# Fitting a nanobody to a MADF domain

Charged side chains are costly to pull out of water, while nonpolar ones favor burial. The helices and loops of this site, on a MADF domain-containing protein from Cacopsylla melanoneura, presented both kinds close together. All structures and binding effects described here were computed rather than measured.

Target sequence: MNGESSLTEAERSTLNFIEDYKKHSALWDSNCKLYVNKTARKEALNQLGAKYNLDIHGVKNKIRSLRSYFSREEIKVRKSLGSEVAYESPWFAYKALLFKKDSHSQRQTRKPEETTAVVCEPRIPGGVSN

Starting nanobody: QVKLQESGGGLVQPGESLTLSCAVSVRFFRIADMGWYRQAPGKQREMVASIDDDGDTLYLDSVKGRFTVSRDNTKNTVKLQMNSLKPEDTAIYYCNAEVDGGYDFNDYWGQGTQVTVSS

A model of the two together, with the target as the first chain:
């Protein structure tokens, strides 16, 4: 009962990847001025790749896979909104990726917090990485 | 808003060539990963070729050596050169753009262009 219900090493590594990805606002926040800056995006991809032993292609593929899985889970959540029991995704990364949905749907109220996203200059309200 | 418009489909005989073109409006083209997908009747849509913003390509094994994807970042177009066409290549071909950030997690798709290779 009180056993290891914690995440596997692979799952923990993926969550760490998502947190690092979130810090690179240029890769996901269309309100970031560097979002369309190809040099800034390439530098962010290289930094992620260096940490996770992936080249740029591998980093993009990992992001694409996470997005695809998240999209499928998000559809299930949306379809459940008309029922008495909302679907809650059992996928370990679902909550970690909610920042992508929030960034899309409108500006969220920015909370005061330490912001580690130095990769998007100048700083723009939106997304969790601010 | 991203809009994608495919052209260049048609009816051809086996062994002939076609060039599909996809015109992409605009703001995010330089950062988009672009792709061509196809769907034959009764089959699932499948990736045929992709080209990322640095020009790196990936191909479905059955089209390697026959199809070539390219992009022109000054004209915001992506092309699929299809050589040595076979009846099994018959499908609706779709242009796709993957632009991460701020939008729904859905990709952007064209309306498709029919390619028919007579058998």

Numbering runs sequentially along each chain, without an antibody scheme. Each trial changed the incumbent, the best design so far, within its binding loops (CDRs).

## CDR1 and the middle of CDR3

In trial 1, I31K, D33S and G102S lowered predicted affinity relative to the starting design. Neither molecule could be placed reliably on the target, so no contacts explained the loss.

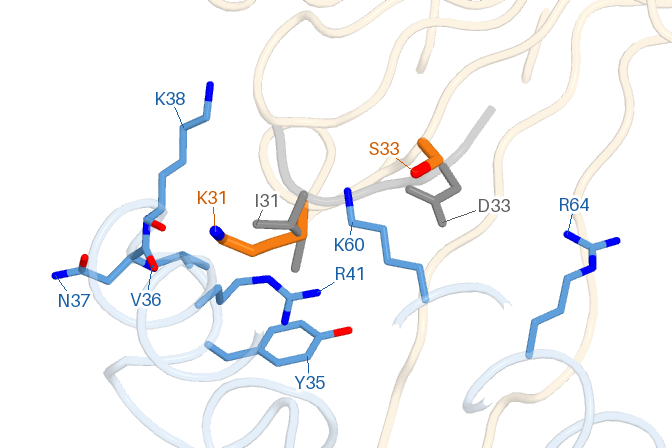
I31K and D33S are shown near target Tyr35, Lys38, Arg41 and Lys60, with old side chains gray, new ones orange and target residues blue. Dashes in these pictures mark polar contacts in a single prediction; a bond that most other predictions lack is treated as absent in the text.

Trial 2's variant, with Y103W, D104N and F105Y, won on predicted affinity and became the incumbent. A defined binding mode emerged, with binder Trp103 nestled against target Tyr21, Ile63, Leu66, Arg67, Phe70, Leu97 and Phe99. Binder Tyr105 met target Phe70, while binder Asn104 grazed target Tyr35. Tryptophan's broad ring plausibly suited this largely nonpolar patch, although the three changes shared the credit.

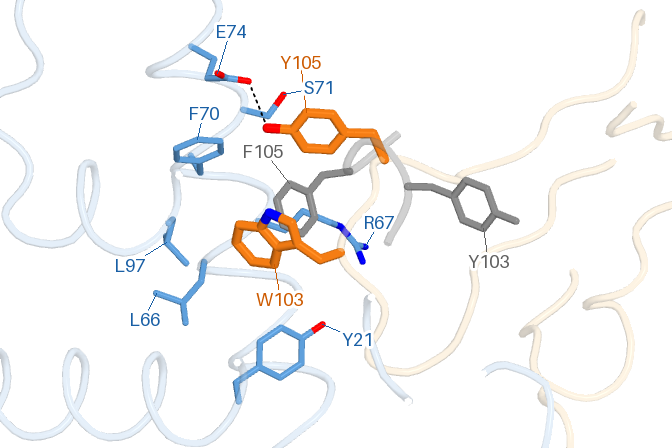
Y103W and F105Y are shown near target Tyr21, Leu66 and Phe70, with the old binder overlaid on the new pose.

Trial 3, G101R, came out far worse than the incumbent in predicted binding. The backbone of binder Gly101 had hydrogen-bonded to target Tyr21, and the variant had no reliable placement. A long, positive side chain probably fitted poorly where the loop approached so closely.

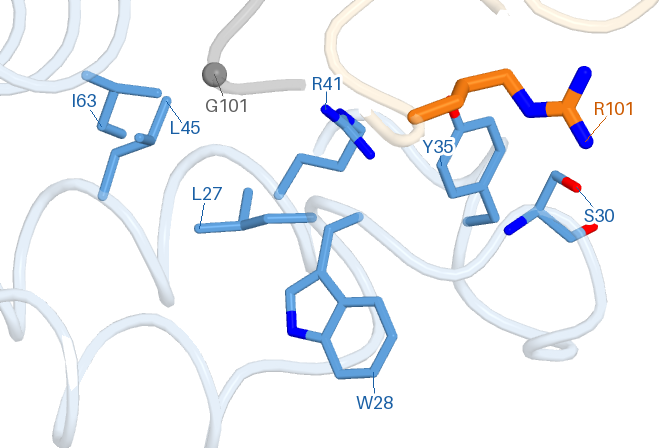
G101R is overlaid on the earlier pose near target Trp28, Tyr35 and Arg41.

With I31E in trial 4, the nanobody was predicted to bind far more loosely. Ile31 of CDR1 had rested against target Tyr35, Val36, Lys38 and Arg41, whereas glutamate left the docking uncertain. Lysine and arginine have hydrocarbon stems, so even a positive neighborhood may prefer a nonpolar partner.

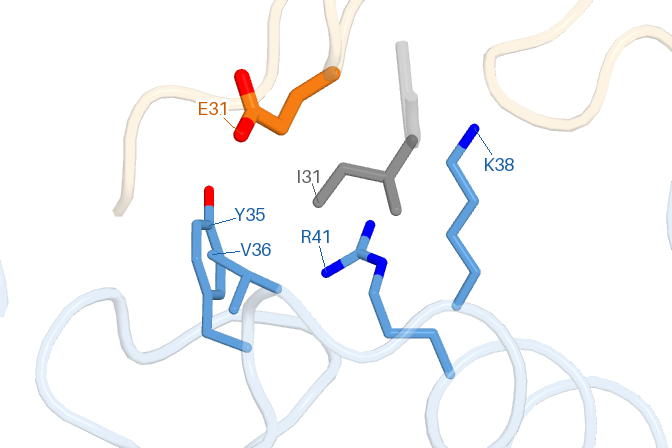
I31E is shown with target Tyr35, Val36, Lys38 and Arg41.

In trial 5, R27K and G101Q sharply lowered predicted affinity from the incumbent's level. Binder Arg27 had hydrogen-bonded to the backbone of target Ser30, and binder Gly101 to target Tyr21. No clear binding mode remained, consistent with a need for glycine at 101, though R27K may have contributed.

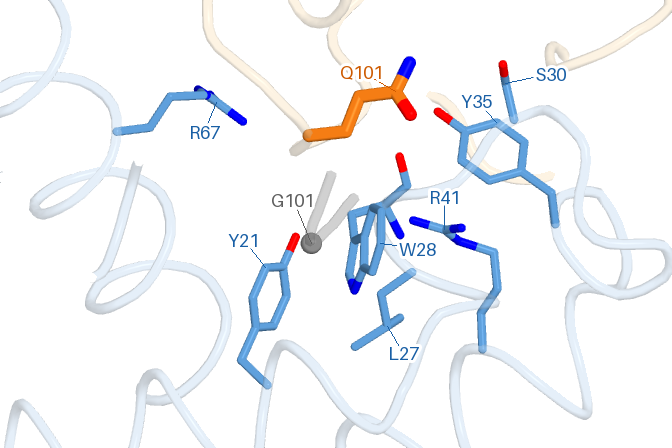
G101Q is overlaid on the earlier pose near target Tyr21, Trp28 and Tyr35.

Trial 6's combination of G102T, N104L and Y105F lost heavily on predicted affinity. The backbone of binder Gly102 had hydrogen-bonded to target Arg67, while binder positions 104 and 105 had touched target Tyr35 and Phe70, respectively. Branched threonine may have strained the loop, but the variant's uncertain placement left the cause open.

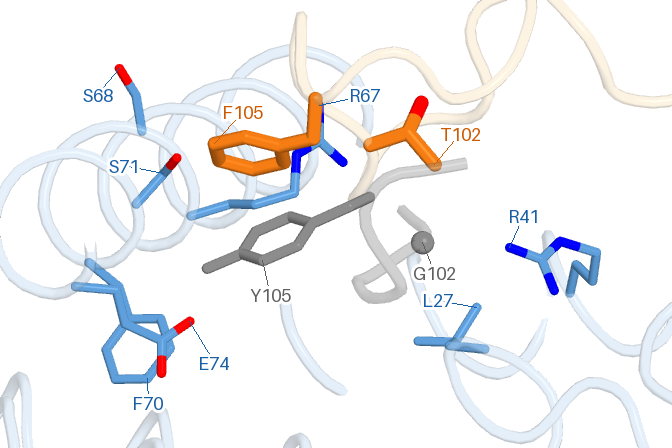
G102T and Y105F are overlaid on the earlier pose near target Arg67 and Phe70.

## Charged positions and their CDR3 neighbors

Trial 7, D33E with Y105W, gave worse predicted binding than the incumbent. Binder Asp33 had formed a salt bridge with target Lys60, and binder Tyr105 had leaned on target Phe70. Both changes kept the chemical class but added size, which may explain why no convincing complex remained.

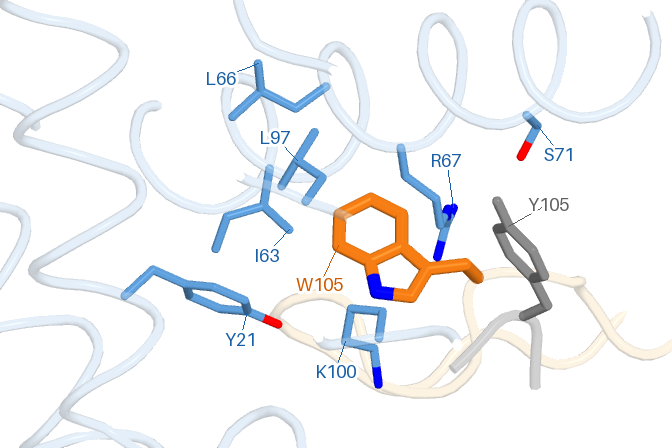
Y105W is shown near target Tyr21, Leu66 and Arg67.

With D52R and G102Y in trial 8, binding was predicted to be far looser. Asp52 of CDR2 had lacked a steady partner, whereas binder Gly102 had bonded to target Arg67. The variant could not be docked reliably, perhaps because of bulk at 102, added positive charge facing a basic site, or both.

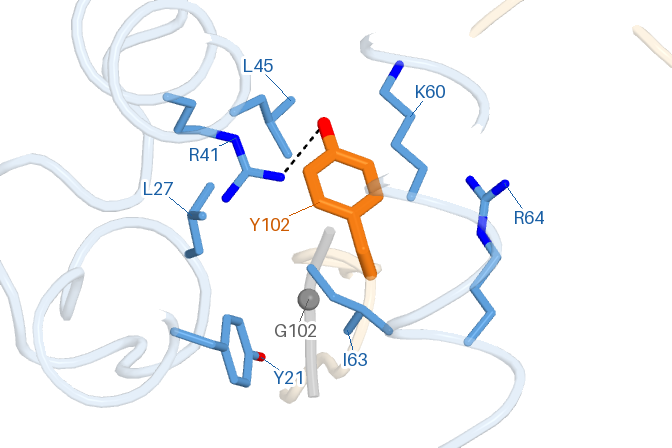
G102Y is shown near target Arg41, Lys60 and Ile63.

In trial 9, G102D alone lowered predicted affinity. The binding mode became uncertain, and with it the backbone bond to target Arg67. Even a charge complementary to the site did not help, suggesting that glycine's small size or flexibility mattered more.

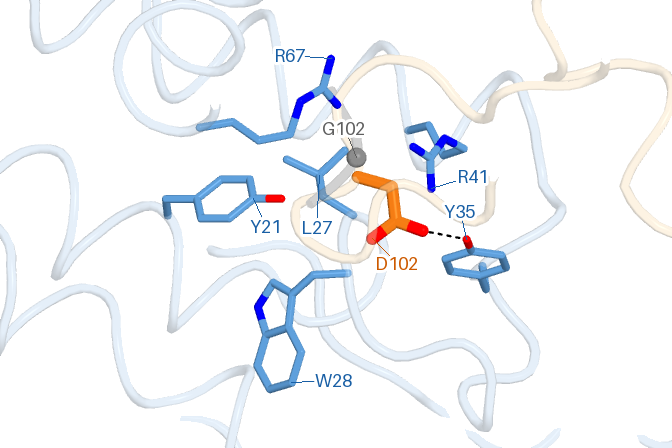
G102D is shown near target Tyr21, Arg41 and Arg67.

Trial 10's variant, carrying D52R, N104S and D107K, lost to the incumbent by a wide margin on predicted affinity. Neither binder aspartate had held a steady contact, and binder Asn104 had only brushed target Tyr35, so direct contacts hardly explained the loss of a defined complex. Two charge reversals may have caused repulsion at a distance.

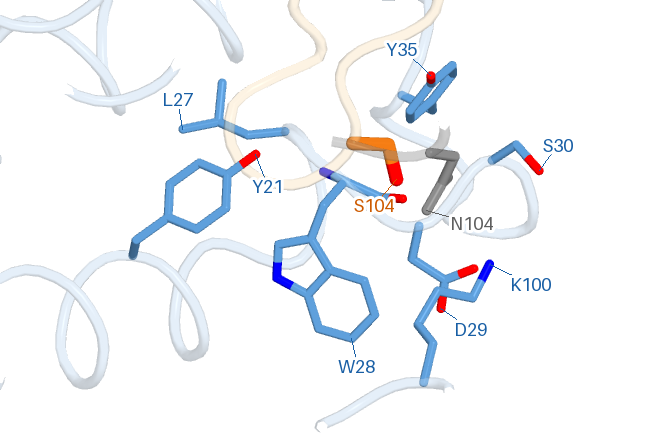
N104S is overlaid on the earlier pose near target Trp28, Tyr35 and Lys100.

Trial 11, combining R27H, W103Y and Y105L, came out worse in predicted binding. The replaced residues had engaged the target's Ser30 backbone, nonpolar patch and Phe70, respectively, and their successors could not be located with confidence. A smaller ring at 103 may have covered the patch less well, but that change was not isolated.

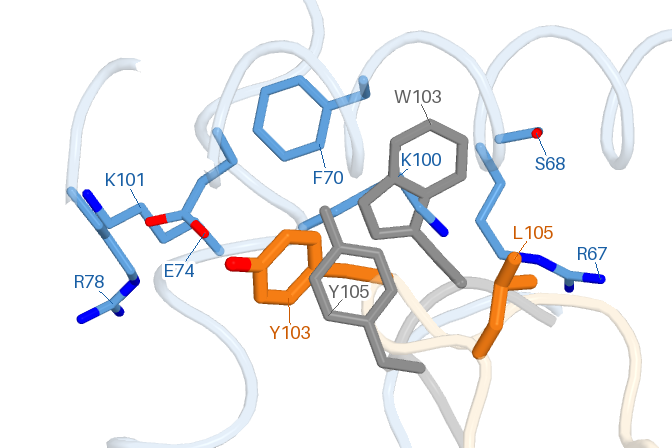
W103Y and Y105L are shown near target Arg67, Phe70 and Lys100.

With E98K in trial 12, the nanobody was expected to bind more loosely. Glu98 of CDR3 had formed salt bridges with target Arg64 and Arg67. Lysine presumably turned attraction into repulsion, and no dependable placement survived.

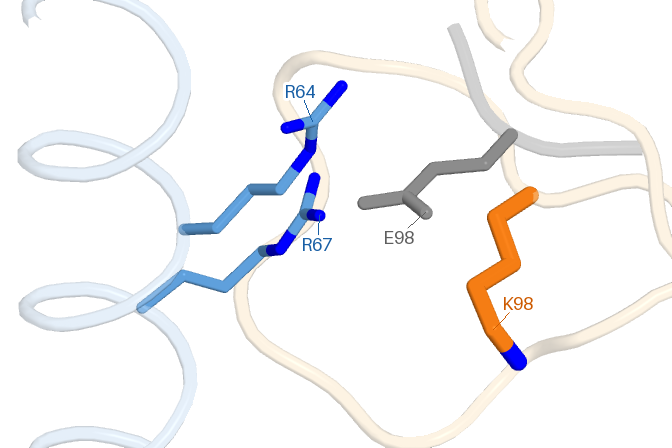
E98K is shown with target Arg64 and Arg67.

## CDR2 and the flanks of CDR3

In trial 13, D53V and Y105D raised predicted affinity, and both were carried forward. Val53 of CDR2 lay against target Lys38 as aspartate had, though without the earlier backbone hydrogen bond in this model. Binder position 105 left target Phe70 and merely skimmed target Tyr35, while binder Asn106 gained contact with target Arg67. That new packing or the relocated negative charge may have helped, but neither change was tested alone.

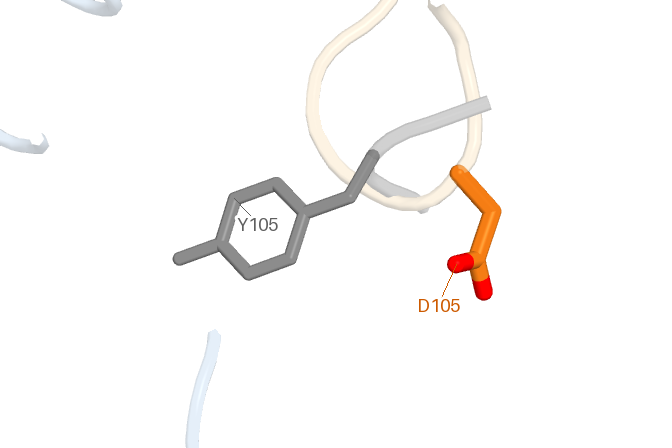
Y105D is shown with the old binder overlaid on the new pose and no target residue close enough to draw.

Against the new incumbent, trial 14's variant with R30I and D100Y lost heavily on predicted affinity. Binder position 30 touched the target only lightly before and after. Binder Tyr100 kept the backbone bond to target Arg41 and lay against target Lys42, Leu45 and Lys60, but aspartate's salt bridge to Lys60 was gone. The extra packing apparently could not replace the charge pair.

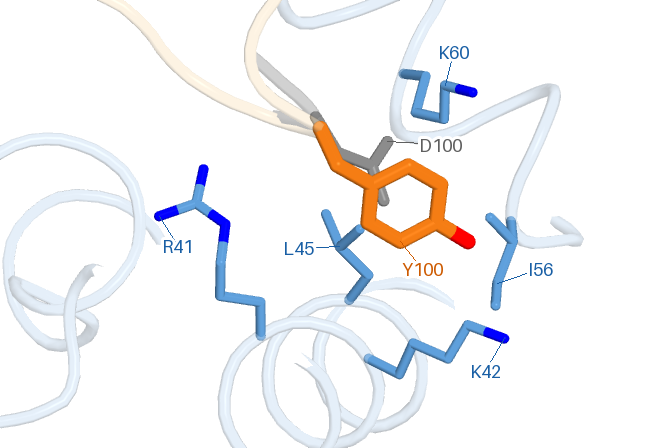
D100Y is shown with target Arg41, Lys42, Leu45 and Lys60.

Trial 15, G102Y with W103Y, was far worse in predicted binding. Binder Gly102 had bonded to target Arg67, and binder Trp103 had covered the nonpolar patch. The paired tyrosines gave no trustworthy complex, possibly because they crowded one position and underfilled the next.

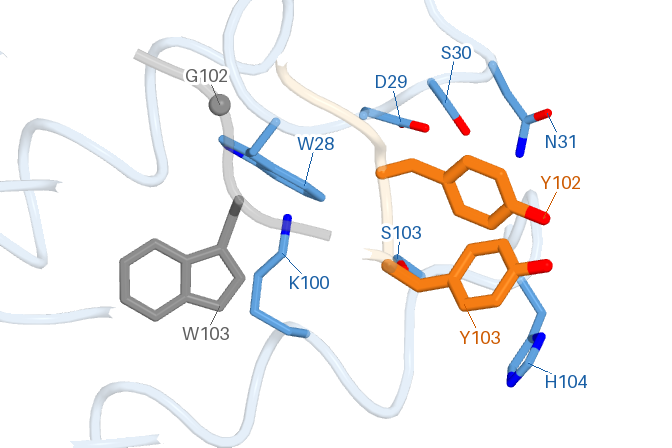
G102Y and W103Y are overlaid on the earlier pose near target Trp28, Ser30 and Lys100.

With E98K applied to this incumbent in trial 16, predicted binding became far looser. This time the complex stayed defined, but binder Lys98 found no steady partner where glutamate had bridged target Arg64 and Arg67. This supported the inference that the position needed a negative charge.

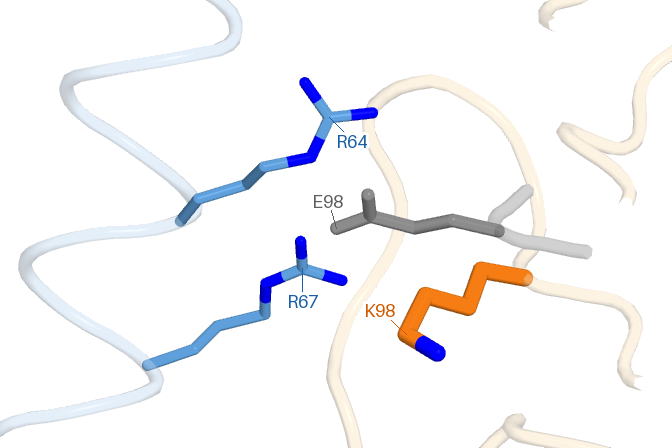
E98K is shown beside target Arg64 and Arg67.

In trial 17, G102N greatly lowered predicted affinity. Binder Asn102 kept the backbone bond to target Arg67 and added a hydrogen bond and packing with target Tyr35. However, the nanobody shifted, losing the packing of its Asp100 against target Lys60 and its Asn106 against target Arg67. The local gain seemed to cost more elsewhere.

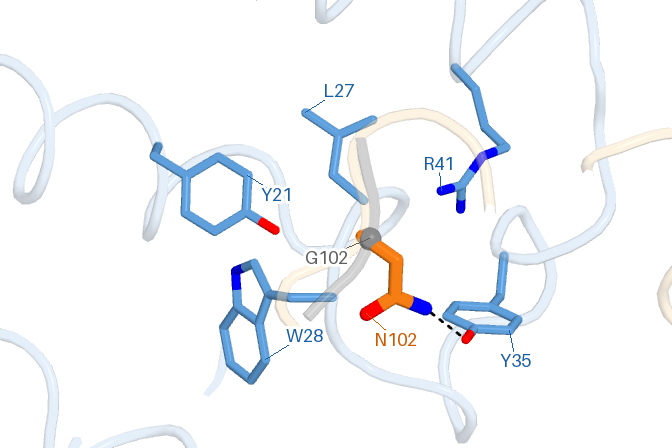
G102N is shown near target Tyr21, Tyr35 and Arg41.

Trial 18's N104Y variant beat the incumbent on predicted affinity and was kept. In the incumbent, binder Asn104 had touched target Lys100 and hydrogen-bonded to its backbone. Tyrosine spread across target Trp28, Phe99, Lys100 and Lys101 and bonded to the Phe99 backbone instead. It probably helped by burying more surface while still satisfying a polar group.

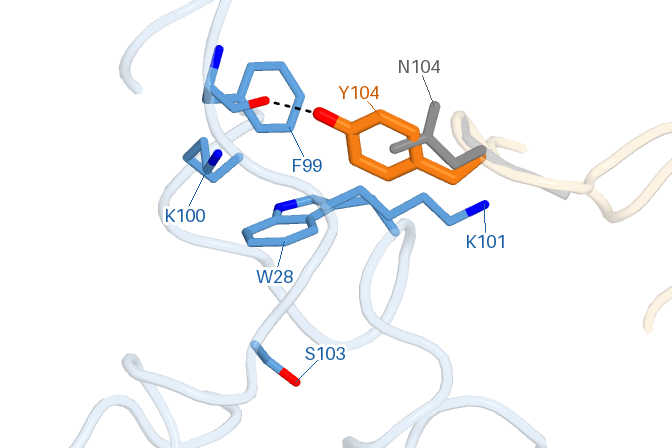
N104Y is shown with target Trp28, Phe99, Lys100 and Lys101.

## The whole interface

The best design came from trial 18 and was predicted to bind far better than the start, with moderate confidence in its modelled interface. Its net changes were D53V, Y103W, D104Y and F105D.

Final sequence: QVKLQESGGGLVQPGESLTLSCAVSVRFFRIADMGWYRQAPGKQREMVASIDVDGDTLYLDSVKGRFTVSRDNTKNTVKLQMNSLKPEDTAIYYCNAEVDGGWYDNDYWGQGTQVTVSS

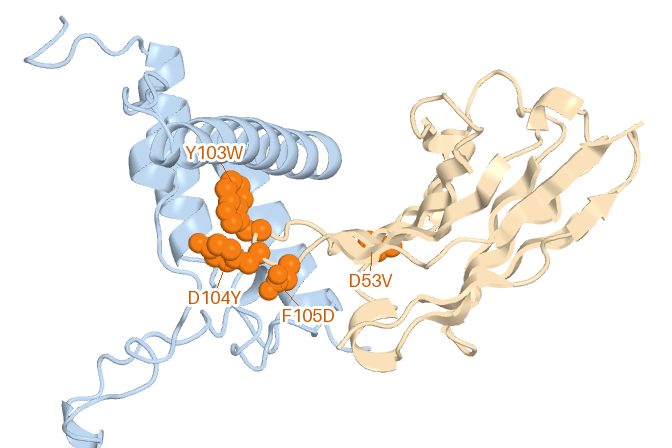
The final complex is shown with the target pale blue, the binder pale orange and side chains that differ from the start as orange spheres.

The predictions favored a binder with an aromatic core: Trp103 on the patch around target Leu66 and Phe70, and Tyr104 beside target Trp28 and Phe99. They also favored glycines at binder positions 101 and 102, whose backbones bonded to target Tyr21 and Arg67, and nonpolar Ile31 near target Lys38, where binder Val53 also rested.

Around this core, the favored design paired acids with the target's bases: binder Glu98 with target Arg64 and Arg67, Asp33 and Asp100 with target Lys60, Asp54 with target Lys42, and Asp105 with target Lys101. Of these, only Glu98 was tested alone. The predictions argued against replacing either glycine, putting a charge at binder position 31, adding positive charge, or trading a salt bridge for bulk.